# Reshaping a nanobody against a Lactobacillus DUF3310 protein

The surface covered by this nanobody is a mostly helical face of a DUF3310 domain-containing protein from an unclassified Lactobacillus. It combines a cluster of phenylalanines with acidic, basic and amide side chains.

Target sequence: MEVYDDVNNPRHYTEYYPLQPIDVIENTQMSYNLGQIFKYLVRAPYKNNELEDLKKAKYYVKLLKSEEIKNFLNFPFSKKYIYEFFEKALDKNALSPFIFFNAFDESFANKDDQSFVKLLKEQIESRIEYLS

Starting nanobody: QVQLQESGGGLVQPGGSLRLSCAASGSIRIISSAGWYRQTPGNQRELVATINIVGLKKYADSLKGRFTISRENAENTVYLQMNSLKPEDTAIYYCKYRIVRGSGESEDYWGQGTQVTVSS

Numbering runs sequentially along each chain and follows no antibody scheme. All structures and binding outcomes here are computed rather than measured.

At the start, the binder's CDR1 loop meets target Phe86, Glu87 and Phe101, while CDR2 covers target Phe98, Ile99, Asn102 and Gln123. CDR3 reaches target Tyr83, Glu87, Phe101 and Asp105. Each variant is built on the running best, initially this nanobody, and compared with it.

## I30E

The model says I30E greatly weakens the interface. Binder Ile30, in CDR1, rests against target Phe86, Glu87 and Phe101, whereas the glutamate variant has no reliable placement. Burying a charge among aromatic rings, beside another acid, is probably costly. Isoleucine stays.

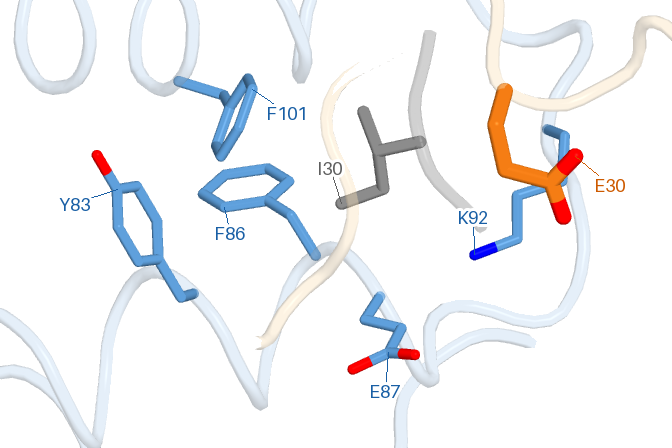
I30E is shown with the old side chain gray, the new one orange, and target Tyr83, Phe86, Glu87, Lys92 and Phe101 blue. Here and below, any dashes link polar atoms that lie close in one sampled model; some don't hold up in repeat predictions, and the text doesn't count them.

## R29M + G104Y

The binder bearing R29M + G104Y is predicted to underperform the running best. Its CDR1 Arg29 originally forms a salt bridge with target Glu87, and its CDR3 Gly104 grazes target Lys79 and Tyr83. The variant's pose is uncertain. Methionine cannot pair with an acid and tyrosine adds bulk, so either could be responsible. Both are dropped.

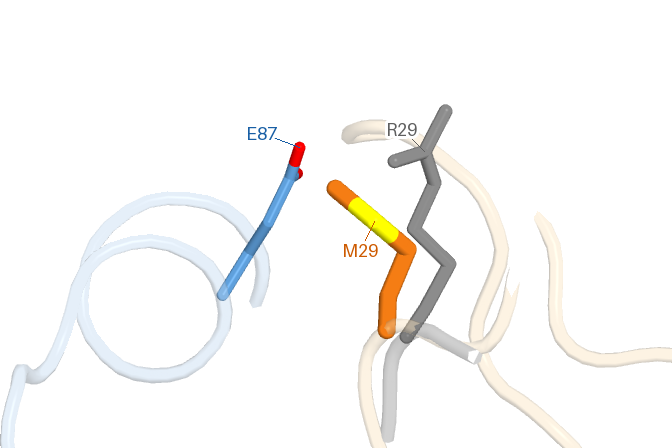
R29M is shown beside target Glu87.

## G102A

The change G102A is made to the binder, and predicted binding declines. In CDR3, Gly102 hydrogen-bonds through its backbone to target Glu87, while alanine keeps no consistent contact. Glycine allows backbone shapes that other residues resist, and this loop may need one. Glycine is retained.

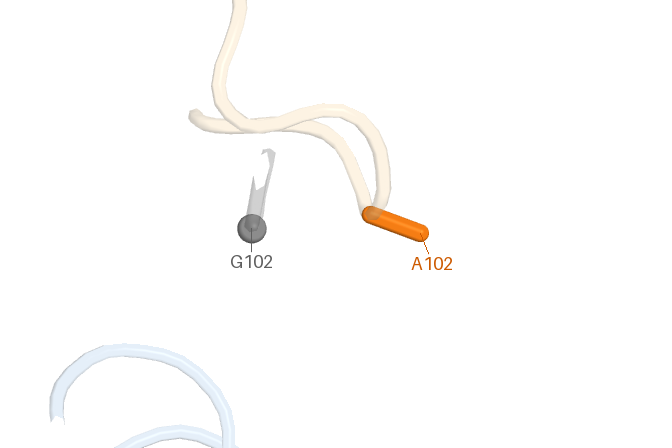
G102A is shown with the old binder laid onto the new pose.

## I30K

According to the model, I30K weakens the interface severely. In place of binder Ile30 nestling against target Phe86 and Phe101, there is no dependable pose. Lysine could in principle pair with target Glu87, yet it fares like glutamate, suggesting that the site disfavors charge of either sign. The change is discarded.

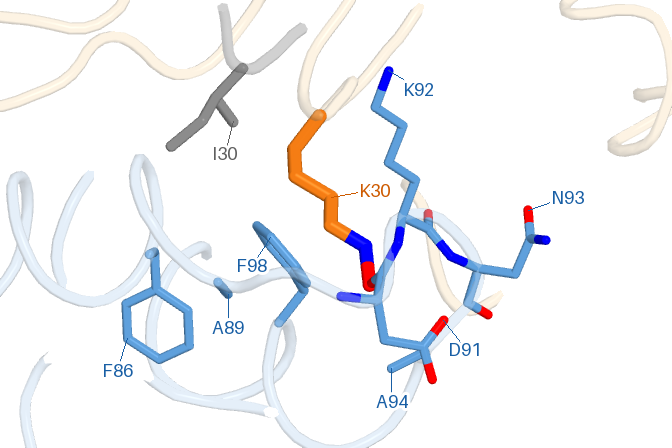
I30K is shown among target residues including Phe86, Asp91, Lys92 and Phe98.

## L56I

With L56I, the binder outperforms the running best in the prediction. Both leucine and isoleucine at this CDR2 position lie against target Gln123, so the contacts do not explain the gain. Branching nearer the backbone may improve the fit. L56I is carried forward.

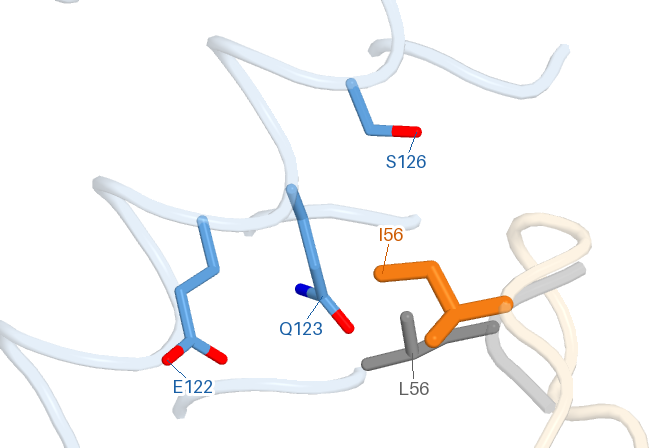
L56I is shown with target Glu122, Gln123 and Ser126.

## G102N

The binder receives G102N, and the computed outcome is a decline. The backbone hydrogen bond to target Glu87 disappears, and asparagine finds no lasting partner. Elsewhere, binder Ile53 gains contact with target Phe101 and framework Asn73 with target Lys92, apparently without compensating. Glycine stays.

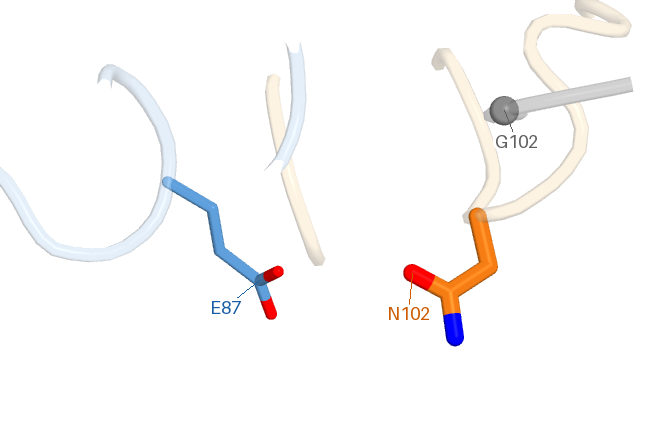
G102N is shown near target Glu87, with the old binder overlaid on the new pose.

## R29N + I30F

The model says R29N + I30F strengthens the interface. Binder Asn29 trades arginine's salt bridge for hydrogen bonds to target Lys92 and to the backbone and side chain of target Glu87. Binder Phe30 keeps isoleucine's partners and also reaches target Lys92 and Phe98, plausibly because a larger nonpolar ring fills the aromatic cluster better.

Binder Ser32 now touches target Phe101, while binder Gly102 loses its hydrogen bond. Neither change can be credited alone, and both enter the running best.

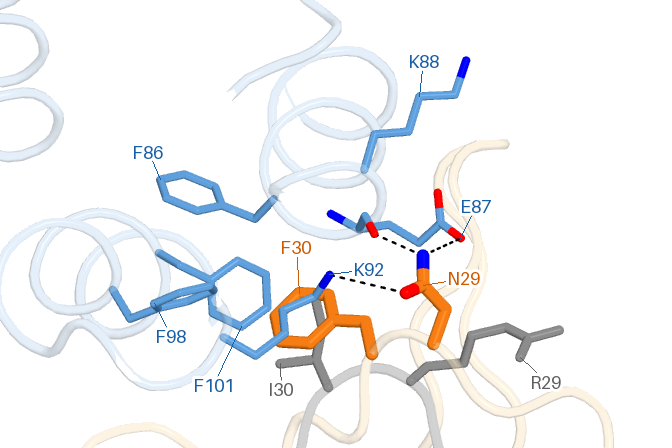
R29N + I30F is shown with target Phe86, Glu87, Lys88, Lys92, Phe98 and Phe101.

## F30R + V100I

The binder bearing F30R + V100I is predicted to fall far below the running best. Beforehand, its Phe30 sits in the aromatic cluster and its CDR3 Val100 leans on target Tyr83 and Phe101. Afterward, the model cannot settle on a pose. Arginine is the likelier cause, given the earlier charged variants, but the isoleucine's effect is not isolated. Neither is kept.

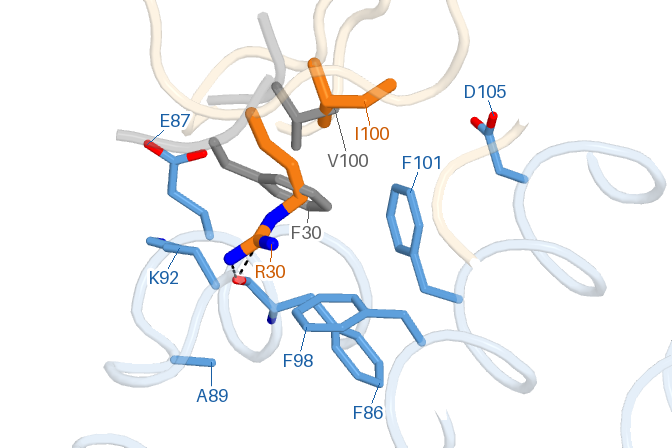
F30R + V100I is shown with target residues including Phe86, Glu87, Phe98, Phe101 and Asp105.

## G102E

The change G102E is made, and predicted binding drops sharply. Binder Gly102 now only skims target Lys80, Tyr83, Glu84 and Glu87. Glutamate merely brushes Glu87, and binder Val100 loses contact with target Tyr83.

Because the backbone hydrogen bond is already absent, its loss cannot be the cause. A loop that prefers glycine would fit all the replacements tried here, with repulsion from the target's acids perhaps adding to this penalty. Glycine remains.

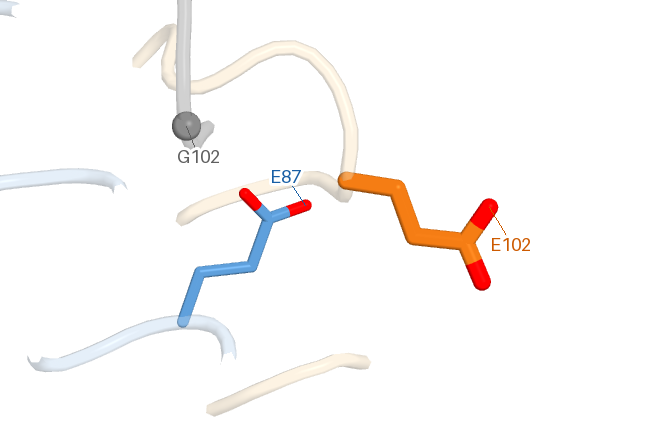
G102E is shown near target Glu87, with the old binder superimposed on the new pose.

## N29S

In the model, N29S weakens the interface. Binder Asn29 hydrogen-bonds to target Glu87 and Lys92, whereas serine only rests against Glu87. Serine is also polar, but is probably too short to span these partners. Asparagine is kept.

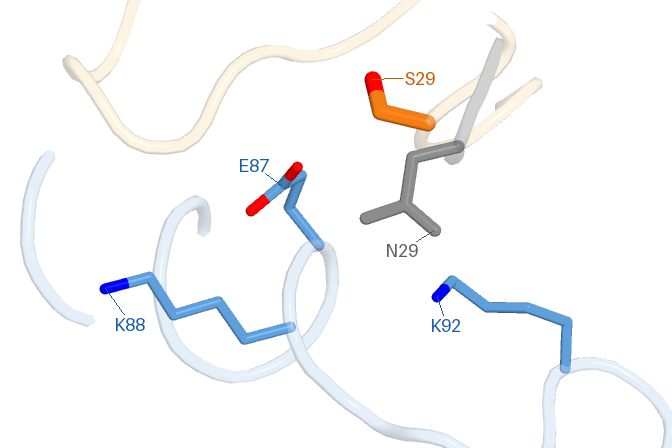
N29S is shown with target Glu87, Lys88 and Lys92.

## V100D

The binder carrying V100D is expected to perform far worse than the running best. Its Val100 lies against target Tyr83 and Phe101, but the aspartate variant yields no trustworthy pose. A carboxylate would likely shed water at a cost beside those rings, and target Asp105 may repel it. Valine stays.

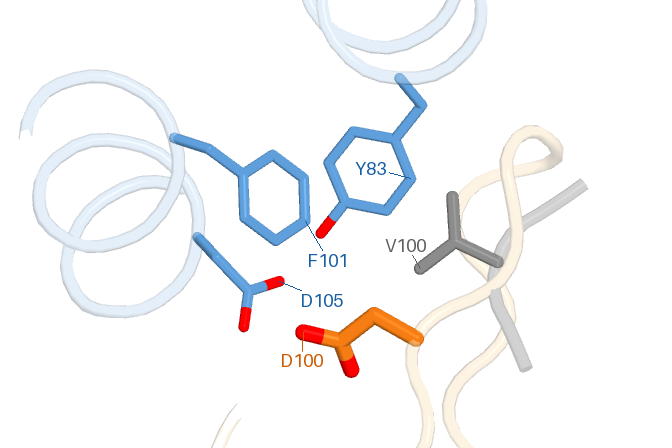
V100D is shown with target Tyr83, Phe101 and Asp105.

## S32N

The binder receives S32N, and the computed outcome is a large improvement. In CDR1, Ser32 simply touches target Phe101. Asparagine preserves that contact and adds hydrogen bonds to target Asn102 and Asp105.

Its amide extends farther than serine's hydroxyl and can both donate and accept, which seems to suit these neighbors. The gain comes even though binder Val100 parts from target Tyr83. S32N joins the running best.

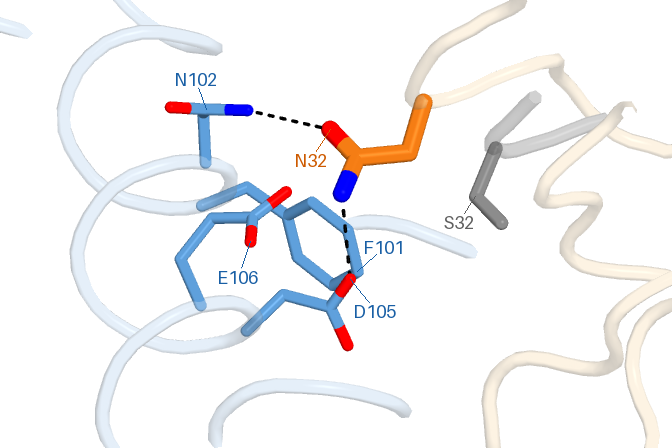
S32N is shown with target Phe101, Asn102, Asp105 and Glu106.

## F30Y

The model says F30Y greatly weakens the interface. Binder Tyr30 keeps most of phenylalanine's partners and hydrogen-bonds to the backbone of target Phe86, but loses target Phe101.

CDR3 contacts shift too. Binder Val100 and Gly104 let go of target Glu87 and binder Ser106 loses a hydrogen bond to target Tyr83, although binder Glu105 gains packing against target Lys79. Accommodating the hydroxyl may displace the binder, costing more than the new bond returns. Phenylalanine is retained.

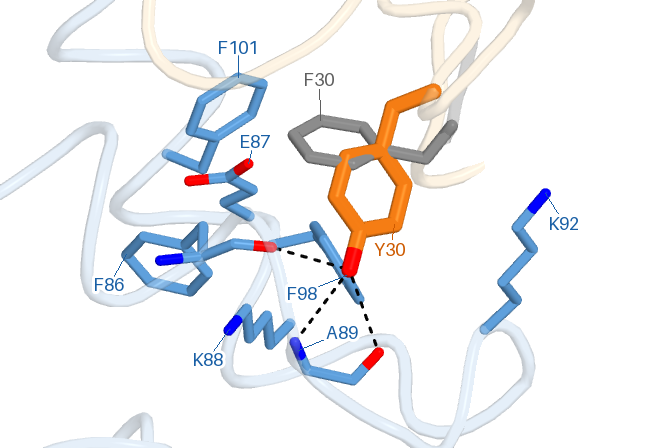
F30Y is shown among target residues including Phe86, Glu87, Lys92, Phe98 and Phe101.

## K58N + S106W

The binder bearing K58N + S106W is predicted to trail the running best by a wide margin. Its CDR2 Lys58 forms a salt bridge with target Glu122, and its CDR3 Ser106 hydrogen-bonds to target Tyr83 and Asp105. With both replaced, no convincing pose emerges. The lost charge, the exchange of a hydroxyl for a bulky ring, or both could be responsible. The pair is dropped.

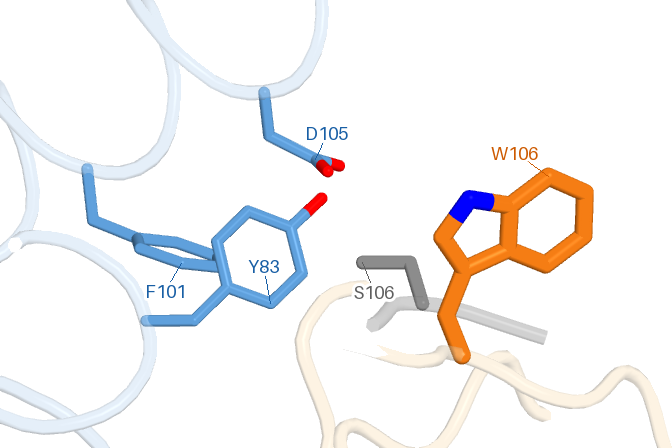
S106W is shown with target Tyr83, Phe101 and Asp105.

## E105D

The change E105D is made to the binder, and predicted binding is about the same. Like the glutamate before it, the CDR3 aspartate forms a salt bridge with target Lys79. It also lies against that lysine, and binder Val100 regains target Tyr83, without clear benefit. Either acid appears adequate, and the running best keeps glutamate.

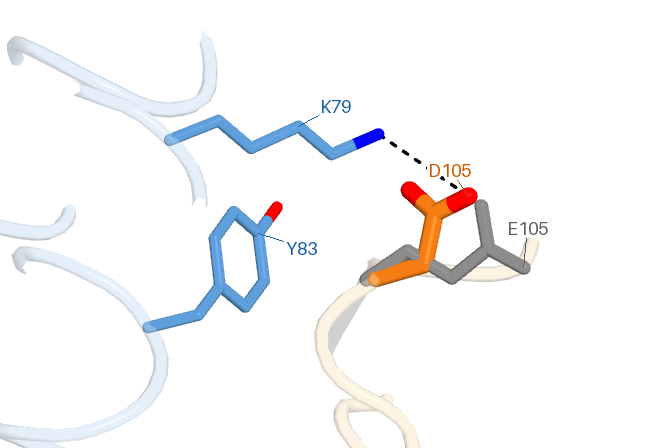
Binder change E105D is shown with target Lys79 and Tyr83.

## I56S

According to the model, I56S weakens the interface. Binder Ile56 sits against target Gln123, which serine scarcely reaches. Together with the leucine comparison, this suggests that both nonpolar bulk and shape matter. Isoleucine stays.

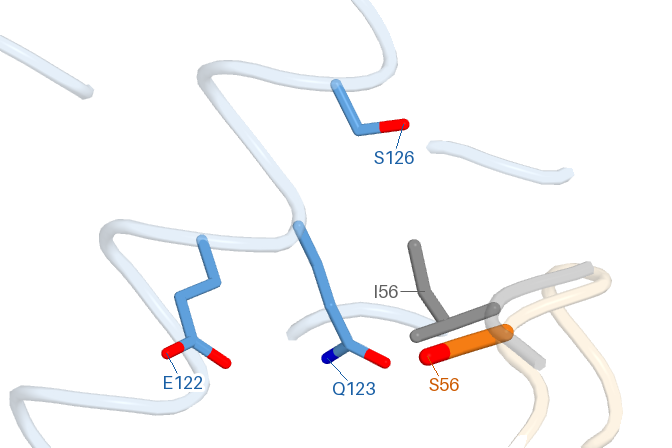
I56S is shown with target Glu122, Gln123 and Ser126.

## R29N + I30F + S32N + L56I

The best design overall carries R29N + I30F + S32N + L56I. Its interface is modelled with confidence, and its predicted binding is far better than the starting nanobody's.

Final sequence: QVQLQESGGGLVQPGGSLRLSCAASGSINFINSAGWYRQTPGNQRELVATINIVGIKKYADSLKGRFTISRENAENTVYLQMNSLKPEDTAIYYCKYRIVRGSGESEDYWGQGTQVTVSS

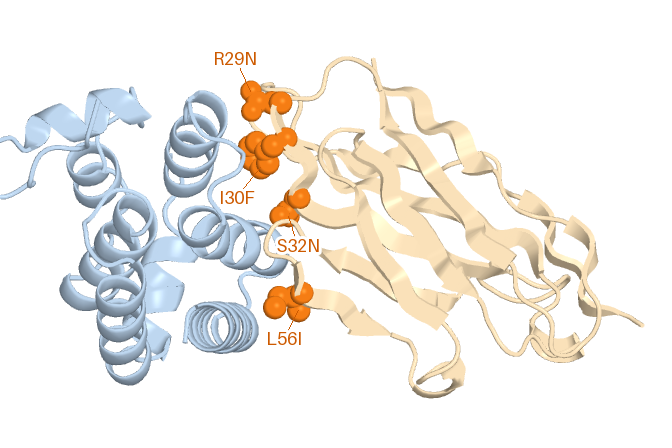
The whole final complex is shown with the target pale blue, the binder pale orange, and side chains that differ from the start as orange spheres.

## What this target wants from a binder

The predictions favor a nonpolar ring flanked by amides in CDR1. Binder Phe30 fits among target Phe86, Phe98 and Phe101. Binder Asn29 bonds to target Glu87 and Lys92, and binder Asn32 to target Asn102 and Asp105.

In CDR2, they favor isoleucine at position 56 against target Gln123. Binder Asn52, Ile53 and Val54 also contact the target, though they are never varied. In CDR3, the favored design keeps nonpolar Val100, flexible Gly102 and small, hydrogen-bonding Ser106. Salt bridges link binder Lys58, Arg98 and Glu105 to target Glu122, Asp105 and Lys79 respectively, although no variant isolates their worth.

On the binder, the predictions argue against charge or a tyrosine hydroxyl at position 30, acids at 100 and 102, even a small replacement for Gly102, and serine at 29, 32 or 56, where a longer side chain appears to reach the target better.